Student: The target is the chloroplastic UV-B-induced protein At3g17800 from Arabidopsis thaliana: ASSASNDASSGSSPKPIAPLQLQSPAGQFLSQILVSHPHLVPAAVEQQLEQLQTDRDSQGQNKDSASVPGTDIVLYRRIAELKENERRRTLEEILYALVVQKFMEANVSLVPSVSPSSDPSGRVDTWPTKVEKLERLHSPEMYEMIHNHLALILGSRMGDLNSVAQISKLRVGQVYAASVMYGYFLKRVDQRFQLEKTMKILPGGSDESKTSVEQAEGTATYQAAVSSHPEVGAFAGGVSAKGFGSEIKPSRLRSYVMSFDAETLQRYATIRSREAVGIIEKHTEALFGKPEIVITPEGTVDSSKDEQIKISFGGMKRLVLEAVTFGSFLWDVESHVDARYHFVLN

The starting nanobody, numbered sequentially along its chain: EVQLVESGGGLVKPGGSLRLSCAASGFDFSDYAAAWFRQAPGKEREFVSGISSGGSTTYADSVKGRFTISRDNAKNSLYLQMNSLRAEDTAVYYCAAYKLGYLSTYDHWGQGTLVTVSS

Co-folded model of the target and the binder:
Amino acid sequence: ASSASNDASSGSSPKPIAPLQLQSPAGQFLSQILVSHPHLVPAAVEQQLEQLQTDRDSQGQNKDSASVPGTDIVLYRRIAELKENERRRTLEEILYALVVQKFMEANVSLVPSVSPSSDPSGRVDTWPTKVEKLERLHSPEMYEMIHNHLALILGSRMGDLNSVAQISKLRVGQVYAASVMYGYFLKRVDQRFQLEKTMKILPGGSDESKTSVEQAEGTATYQAAVSSHPEVGAFAGGVSAKGFGSEIKPSRLRSYVMSFDAETLQRYATIRSREAVGIIEKHTEALFGKPEIVITPEGTVDSSKDEQIKISFGGMKRLVLEAVTFGSFLWDVESHVDARYHFVLN
Amino acid sequence: EVQLVESGGGLVKPGGSLRLSCAASGFDFSDYAAAWFRQAPGKEREFVSGISSGGSTTYADSVKGRFTISRDNAKNSLYLQMNSLRAEDTAVYYCAAYKLGYLSTYDHWGQGTLVTVSS
């Protein structure tokens, strides 16, 4: 009722609660519940997970019967593949519905799409730039790392959020996806850190966090982990060797991460399930669209036809904070679902 | 399972014609750009022709005017019509599909089909 006087409906249909439209029968059911009775989503998900477990147990029985002589093994294998693909899609959409529900509980609206609006400036960022709700969803130690991530992306323009950039929509989407992965990583590490902090078993110096030697080694390891996603620095035009690197503040969680060996760091930086990776791609694609590509005569991928957009640095900050929060929620949701269904690589 | 399977290769005389097919399965082919590459014995693999998801085509200079790439998204298939074949067209022909995602570039390759042009 409160938005009817604004006549926003003349320019749009009812706003979707999230950019990705769910396609599976379970996903469509959960979407209806998200709109009508969001408090019932956890119970509905429980029911869907029980159905998936039952279907998987039935599939095991059918696999045994495929060894009967005269059976078309190619046909049975194809049917099993179709059922497995449908199960994976259903799990992806369950994860997504639960993440959307977490945003609703936090009273934070997801950006529904990144597209030009009726705004005379041509900017895509019509969403509010107030981010206090998003910032308060994270532990203080996790937020220290998030702040440094924002500094890496926005650079010197952290203090001038009204500035507007014209930049590739593809690049913004890549920064968004990388930020989702980073949020997932941060939440995973932060949970371990908070447990060890409470139990007083943190590695030496991590609770105190601010030695120059640990900073130097930690910066190199941190850069290696972040460098697997070079899009993180692309928006700021790269990191100035003299100015930008010195603005990265030490943090207790960074010191803790720097105590990891390379194998542990790689494991924590890897998304555990194919379903979670899939939903990051699909969510980002729904938000930013599919990039158009051409194969060059040299056989390489050319994305030069990609759309350019105008976005303020405040709008960019809001997107990045949303992305990190999405990744954080995805870790929690994936862990919850895995405990009940065991669908990920354990 | 993701697969690209080429067919239609064989032996043909110079000046002849051949039509290659590539069948895609296990992914949504309509989202992908697709291409044909070839590799002659002792040579590096080279681009032959490409087609975007929207149907825009690109050809290597050596085949322009003689080869035609097309796709049928309803059948998840890619085609290469090869006319006026020459001995230098002898190679293994590969089908490839490419998609640019936000986390990664995704590509798939076939096993290849042999085309021999000789008298």
């Amino acid at each position: 009722a409160s938005s009817a006087s604004n006549d926003a409906s003349s320019g749009s249909s009812p706003k979707p609660i999230a950019p990705l439209q769910l396609q599976s029968p379970a996903g469509q059911f959960l979407s209806q519940i998200l709109v009508s009775h969001p408090h019932l989503v956890p119970a509905a998900v429980e029911q869907q997970l029980e159905q998936l477990q039952t279907d998987r147990d039935s599939q095991g029985q059918n696999k045994d019967s495929a060894s009967v002589p005269g059976t078309d093994i190619v046909l049975y294998r194809r049917i099993a593949e179709l059922k497995e693909n449908e199960r994976r899609r259903t799990l992806e959409e369950i994860l997504y519905a639960l993440v959307v529900q977490k945003f609703m509980e936090a009273n934070v609206s997801l950006v529904p799409s990144v597209s030009p609006s009726s705004d005379p400036s041509g900017r895509v960022d019509t969403w509010p730039t107030k981010v206090e709700k998003l910032e308060r969803l994270h532990s203080p130690e996790m937020y220290e790392m998030i702040h440094n991530h924002l500094a890496l992306i926005l650079g010197s323009r952290m203090g001038d959020l009204n500035s507007v950039a014209q930049i590739s929509k593809l690049r913004v989407g890549q920064v968004y996806a990388a930020s989702v992965m980073y949020g997932y990583f941060l939440k995973r590490v932060d949970q371990r850190f908070q447990l060890e902090k409470t139990m007083k078993i943190l590695p030496g110096g991590s609770d105190e966090s601010k030695t120059s030697v640990e900073q130097a080694e930690g910066t190199a390891t941190y850069q290696a982990a972040v460098s697997s996603h070079p899009e993180v620095g692309a928006f700021a035009g790269g990191v100035s060797a003299k100015g930008f690197g010195s603005e990265i503040k030490p943090s207790r969680l960074r010191s803790y991460v720097m105590s990891f060996d390379a194998e542990t760091l790689q494991r924590y930086a890897t998304i555990r399930s194919r379903e979670a990776v899939g939903i990051i791609e699909k969510h980002t694609e729904a938000l930013f669209g599919k990039p158009e590509i051409v194969i060059t005569p040299e056989g390489t991928v050319d994305s030069s036809k990609d759309e350019q957009i105008k976005i303020s640095f405040g709008g960019m900050k809001r997107l990045v904070l949303e992305a990190v929060t999405f990744g954080s929620f995805l870790w929690d949701v994936e862990s919850h679902v895995d405990a009940r269904y065991h669908f990920v690589l354990n | 399972e993701v697969q690209l399977v080429e067919s239609g290769g064989g032996l043909v005389k110079p000046g002849g014609s051949l039509r290659l097919s590539c069948a895609a399965s296990g992914f949504d082919f309509s989202d992908y750009a697709a291409a044909w590459f070839r590799q002659a014995p002792g040579k590096e693999r080279e681009f032959v022709s490409g087609i975007s998801s929207g149907g825009s085509t690109t050809y290597a200079d050596s085949v322009k005017g003689r080869f035609t790439i097309s796709r049928d998204n309803a059948k998840n298939s890619l085609y290469l019509q090869m006319n006026s074949l020459r001995a230098e067209d002898t190679a293994v022909y590969y089908c490839a599909a490419y998609k640019l995602g936000y986390l990664s570039t995704y590509d798939h390759w076939g096993q290849g089909t042999l085309v021999t042009v000789s008298s």

Tutor: Every structure and binding outcome here is predicted from modelled complexes rather than measured.

Student: What is the effect of lysine in place of both the binder's Tyr102 and Leu103?

Tutor: Unfavourable: predicted binding suffers greatly. In the starting design, these CDR3 residues lie against the target's helices, Tyr102 against Leu170, Thr284 and Phe288, and Leu103 against Ala177, Met181 and Ile280. Charged side chains probably suit that largely hydrophobic surface poorly, though the variant cannot be placed reliably.

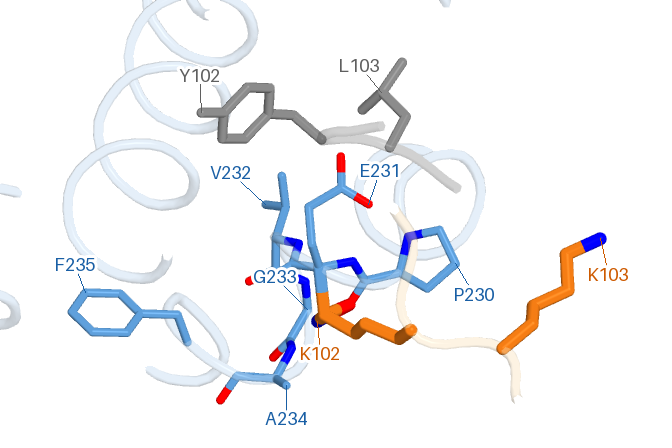
Lysine in place of Tyr102 and Leu103, with the old binder overlaid on the new pose, old side chains gray, new ones orange, and target residues Pro230 to Phe235 blue. The close-ups each come from a single predicted structure, whose polar contacts are dashed; the text goes by what most predictions agree on, which may be fewer bonds.

Student: Tell me plainly whether methionine in place of Lys99, with serine in place of Tyr102, helps or harms.

Tutor: It harms predicted binding badly, leaving no dependable pose. Methionine cannot keep Lys99's salt bridge from CDR3 to target Glu285, and serine is too small to cover the surface under the tyrosine ring. Either loss could be responsible.

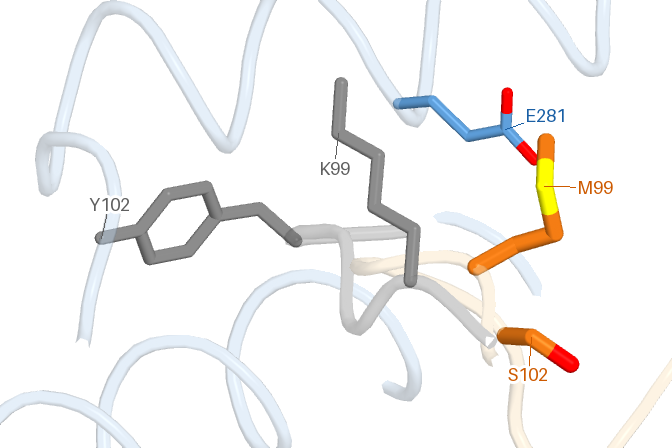
Methionine in place of Lys99 and serine in place of Tyr102, with target Glu281 and the old binder overlaid on the new pose.

Student: Verdict on threonine in place of Asp28 and arginine in place of Ala35?

Tutor: Beneficial, by prediction, and both CDR1 edits carry forward. Position 28 has no lasting target contact either way. Arg35 touches target Ile295, as alanine does, but also reaches the backbone of target Gly299 with a hydrogen bond. That plausibly outweighs the contacts lost by binder Ala33 and Phe37, though the edits are not separated.

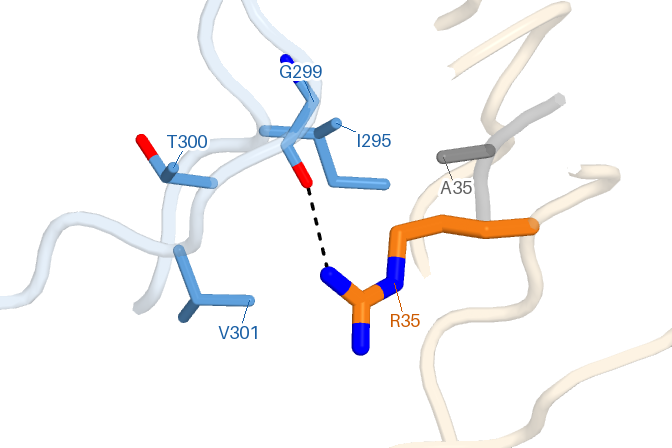
Arginine in place of Ala35, with target Ile295, Gly299 and Val301.

Student: Characterise alanine in place of both Arg35 and Gly50, with serine in place of His108.

Tutor: Unfavourable: modelled binding falls below the best design so far. Ala35 loses the bond to target Gly299 and only grazes Ile295. Ala50 in CDR2 gains contact with that isoleucine, while position 108 stays unengaged. This again suggests that arginine's reach matters, without isolating it.

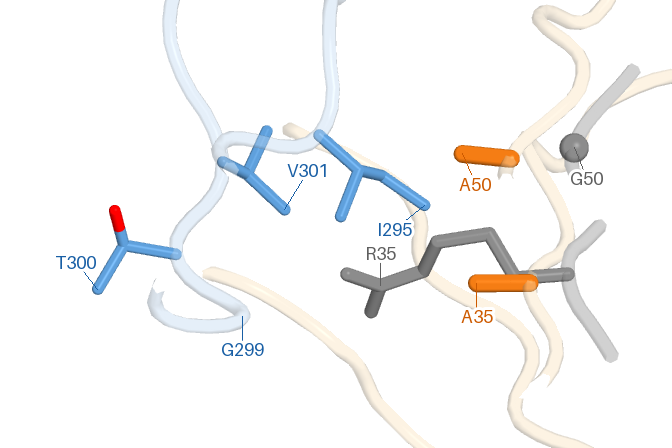
Alanine in place of Arg35 and Gly50, with target Ile295, Gly299 and Val301.

Student: Does tryptophan in place of Tyr106 help or harm?

Tutor: Neither, really, in the prediction, so tyrosine stays. Either ring at this CDR3 position rests against target Glu281, but only tyrosine hydrogen bonds to it. That bond appears dispensable.

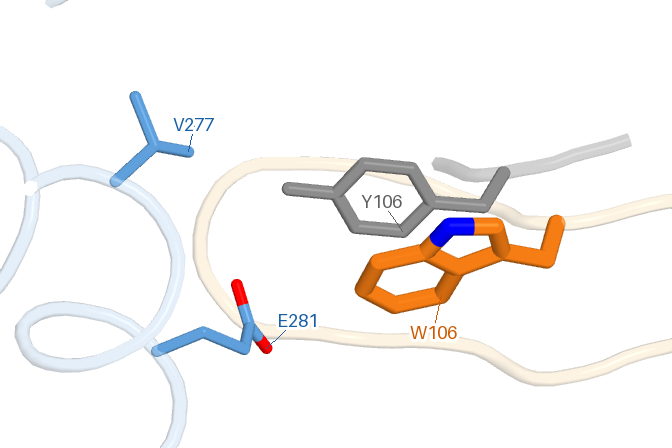
Tryptophan in place of Tyr106, with target Val277 and Glu281.

Student: Verdict on isoleucine in place of Tyr98, histidine in place of Tyr102 and valine in place of Leu103?

Tutor: Severely detrimental to predicted binding. In the best design so far, Tyr98 touches target Ile293 and Val301, while the other two cover the helical patch. All three replacements are smaller and may leave gaps, but the new pose is too uncertain to show that.

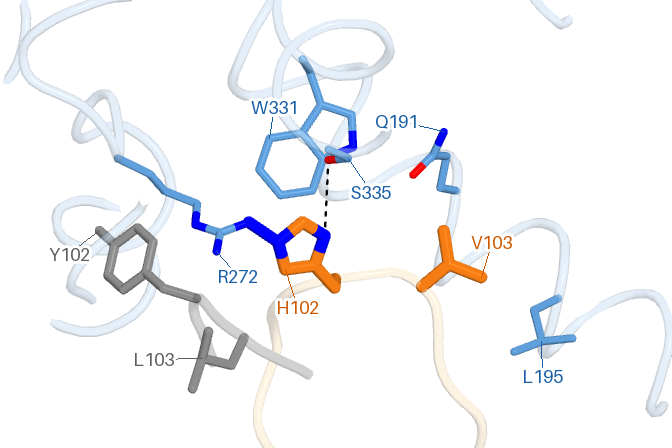
Histidine in place of Tyr102 and valine in place of Leu103, with target Gln191, Arg272 and Trp331 and the old binder overlaid on the new pose.

Student: Characterise threonine in place of both Ser52 and Ala97, arginine in place of Lys99 and tyrosine in place of Thr105.

Tutor: Favourable: predicted binding improves, and all four carry forward. In CDR2, Ser52 only brushes target Ile295, whereas threonine, with its extra methyl group, settles against it. Arg99 keeps the salt bridge to target Glu285, and positions 97 and 105 make no consistent contact. Binder Tyr106 and Leu103 lose contacts with target Glu281, so the picture is mixed and no single edit earns the credit.

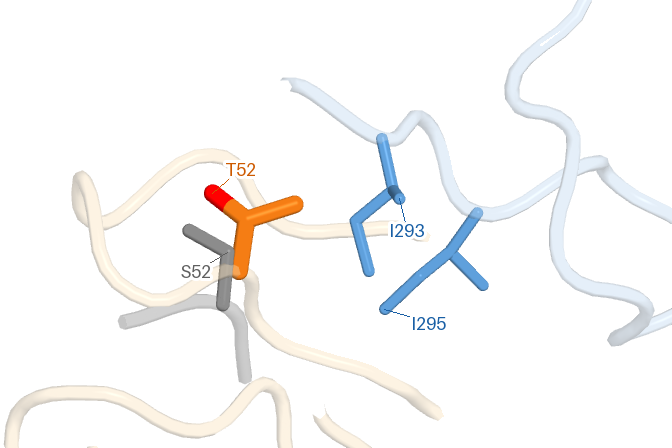
Threonine in place of Ser52, with target Ile293 and Ile295.

Student: Do methionine in place of Ala34, tyrosine in place of Arg35 and histidine in place of Leu103 help or harm?

Tutor: They harm computed binding greatly, and no trustworthy pose emerges. Ala34 hardly meets the target, but Arg35 supplies the bond to target Gly299, and Leu103 covers target Ala177, Met181 and Ile280. Polar histidine may suit that patch poorly, or the reshaped CDR1 may not fit.

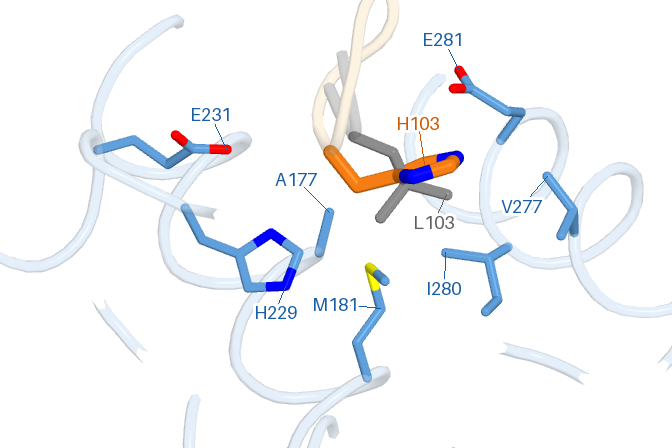
Histidine in place of Leu103, with target Ala177, Met181, Ile280 and Glu281.

Student: Verdict on tyrosine in place of Ser56, serine in place of Gly101 and threonine in place of Tyr105?

Tutor: Slightly beneficial in the prediction, making this the best design so far. Gly101 scarcely reaches target Glu281, while serine's side chain offers a hydroxyl, and a hydrogen bond forms. That glutamate also gains a salt bridge with binder Arg99 and a hydrogen bond with Tyr106, but loses its bonds to the backbone of Tyr102 and Leu103. The trade may explain the small gain. Positions 56 and 105 have no stable target partner.

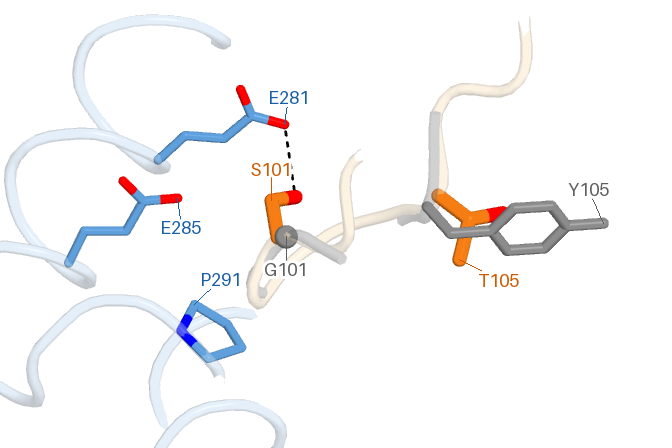
Serine in place of Gly101 and threonine in place of Tyr105, with target Glu281, Glu285 and Pro291.

Student: Characterise aspartate in place of Ser30, threonine in place of Ser53 and serine in place of Tyr56.

Tutor: Neutral: predicted binding is essentially unaltered, and the edits are not kept. None of these CDR1 and CDR2 positions steadily touches the target before or after.

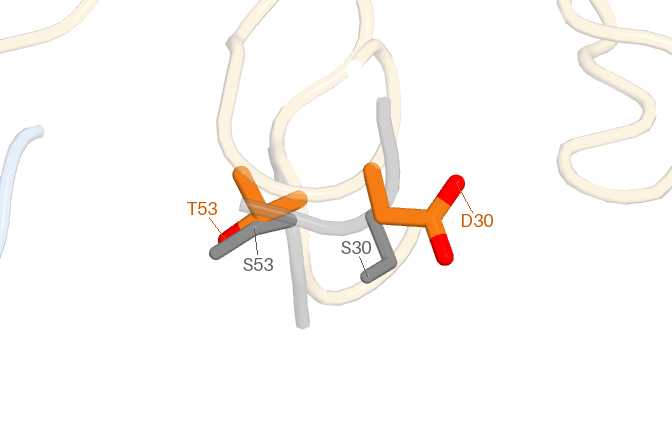
Aspartate in place of Ser30 and threonine in place of Ser53, with no target residue near enough to draw.

Student: Tell me plainly whether tryptophan in place of Thr58 helps or harms.

Tutor: It harms predicted binding severely. Thr58 in CDR2 lies against target Ile295 and hydrogen bonds to its backbone. Tryptophan meets target Pro297 instead. Meanwhile, binder Phe47 loses that proline, Arg35 loses target Ile295, and Asp31 loses its salt bridge to target Lys290. The bulky ring probably disturbs the fit along this whole stretch.

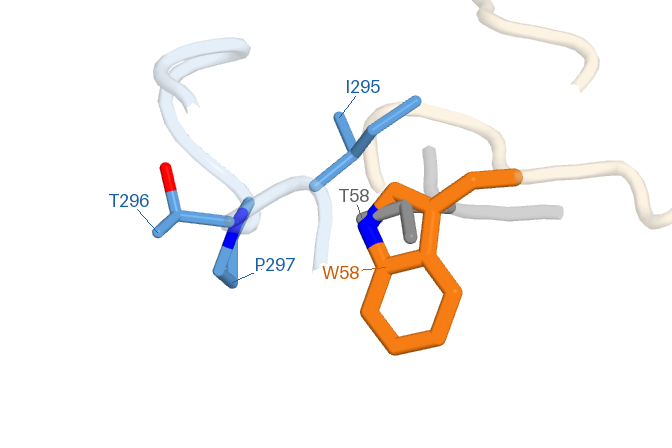
Tryptophan in place of Thr58, with target Ile295, Thr296 and Pro297.

Student: Verdict on serine in place of Tyr56, phenylalanine in place of Tyr98 and threonine in place of Ser101?

Tutor: Neutral, as modelled, so nothing carries forward. Phe98 still touches target Ile293 and Val301, suggesting that the ring suffices without its hydroxyl. Thr101 keeps the hydrogen bond to target Glu281, although binder Arg99 loses its salt bridge there. Position 56 remains unengaged.

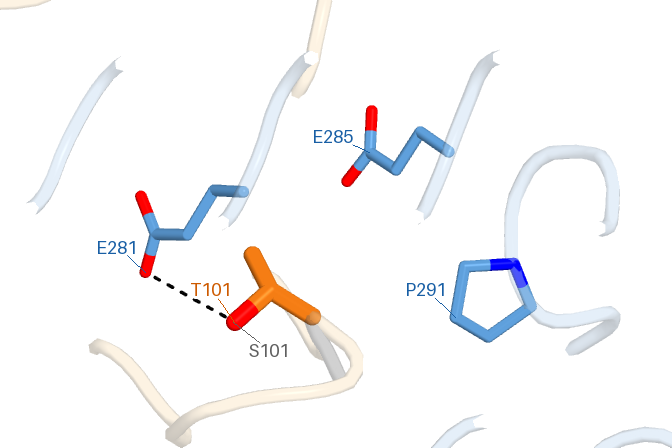
Threonine in place of Ser101, with target Glu281, Glu285 and Pro291.

Student: Characterise the effect of asparagine in place of Arg99.

Tutor: Neutral: expected binding barely changes, and arginine stays. Asparagine gives up the salt bridges to target Glu281 and Glu285 and only skims Ile293. Binder Thr58 also loses its hydrogen bond to the target backbone. The contacts do not explain why this costs so little.

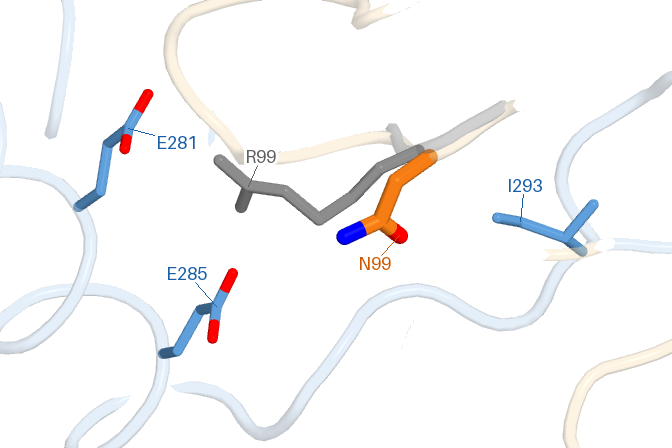
Asparagine in place of Arg99, with target Glu281, Glu285 and Ile293.

Student: Do serine in place of Tyr56 and threonine in place of Ser101 help or harm with Tyr98 retained?

Tutor: Neither, really, by prediction, and they are not kept. Position 56 again makes no firm contact, and Thr101 preserves the hydrogen bond to target Glu281 while binder Arg99 lets go of it. The similar result with Phe98 suggests that either aromatic residue serves at position 98.

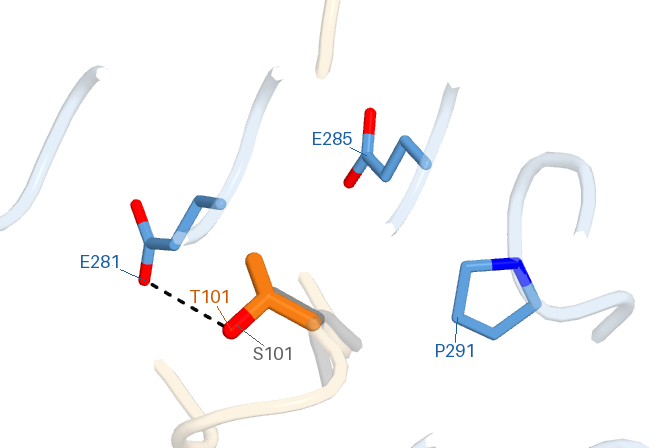
Threonine in place of Ser101, beside target Glu281, Glu285 and Pro291.

Student: Which design is best overall?

Tutor: The one carrying Thr28, Arg35, Thr52, Tyr56, Thr97, Arg99 and Ser101. Its interface is confidently modelled, and its predicted binding is far better than the starting design's: EVQLVESGGGLVKPGGSLRLSCAASGFTFSDYAARWFRQAPGKEREFVSGITSGGYTTYADSVKGRFTISRDNAKNSLYLQMNSLRAEDTAVYYCATYRLSYLSTYDHWGQGTLVTVSS

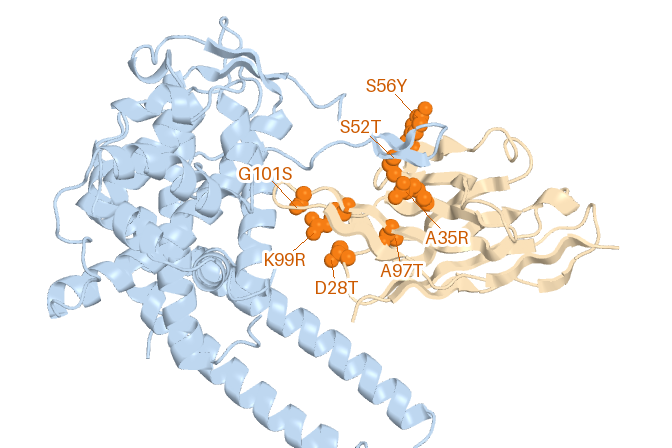
The whole final complex, target pale blue and binder pale orange, with side chains that differ from the start as orange spheres.

Student: What does this target want from a binder?

Tutor: The predictions favour large, uncharged CDR3 side chains on the target's helices and adjoining loop: Leu100, Tyr102 and Leu103. Avoid smaller or charged replacements at 102 and 103, since every variant altering either fares far worse, though always with more than one edit.

Around target Ile293 to Val301, they favour binder Arg35 reaching the backbone, aromatic Phe47, compact threonines at 52 and 58, and tyrosine or phenylalanine at 98. Avoid bulky tryptophan at 58, which alone causes a large predicted loss.

Beside target Glu281, a small hydroxyl side chain, serine or threonine, suits binder position 101. Arg99's salt bridges and Tyr106's hydrogen bond appear optional, so the predictions favour protecting the close hydrophobic fit ahead of those polar contacts.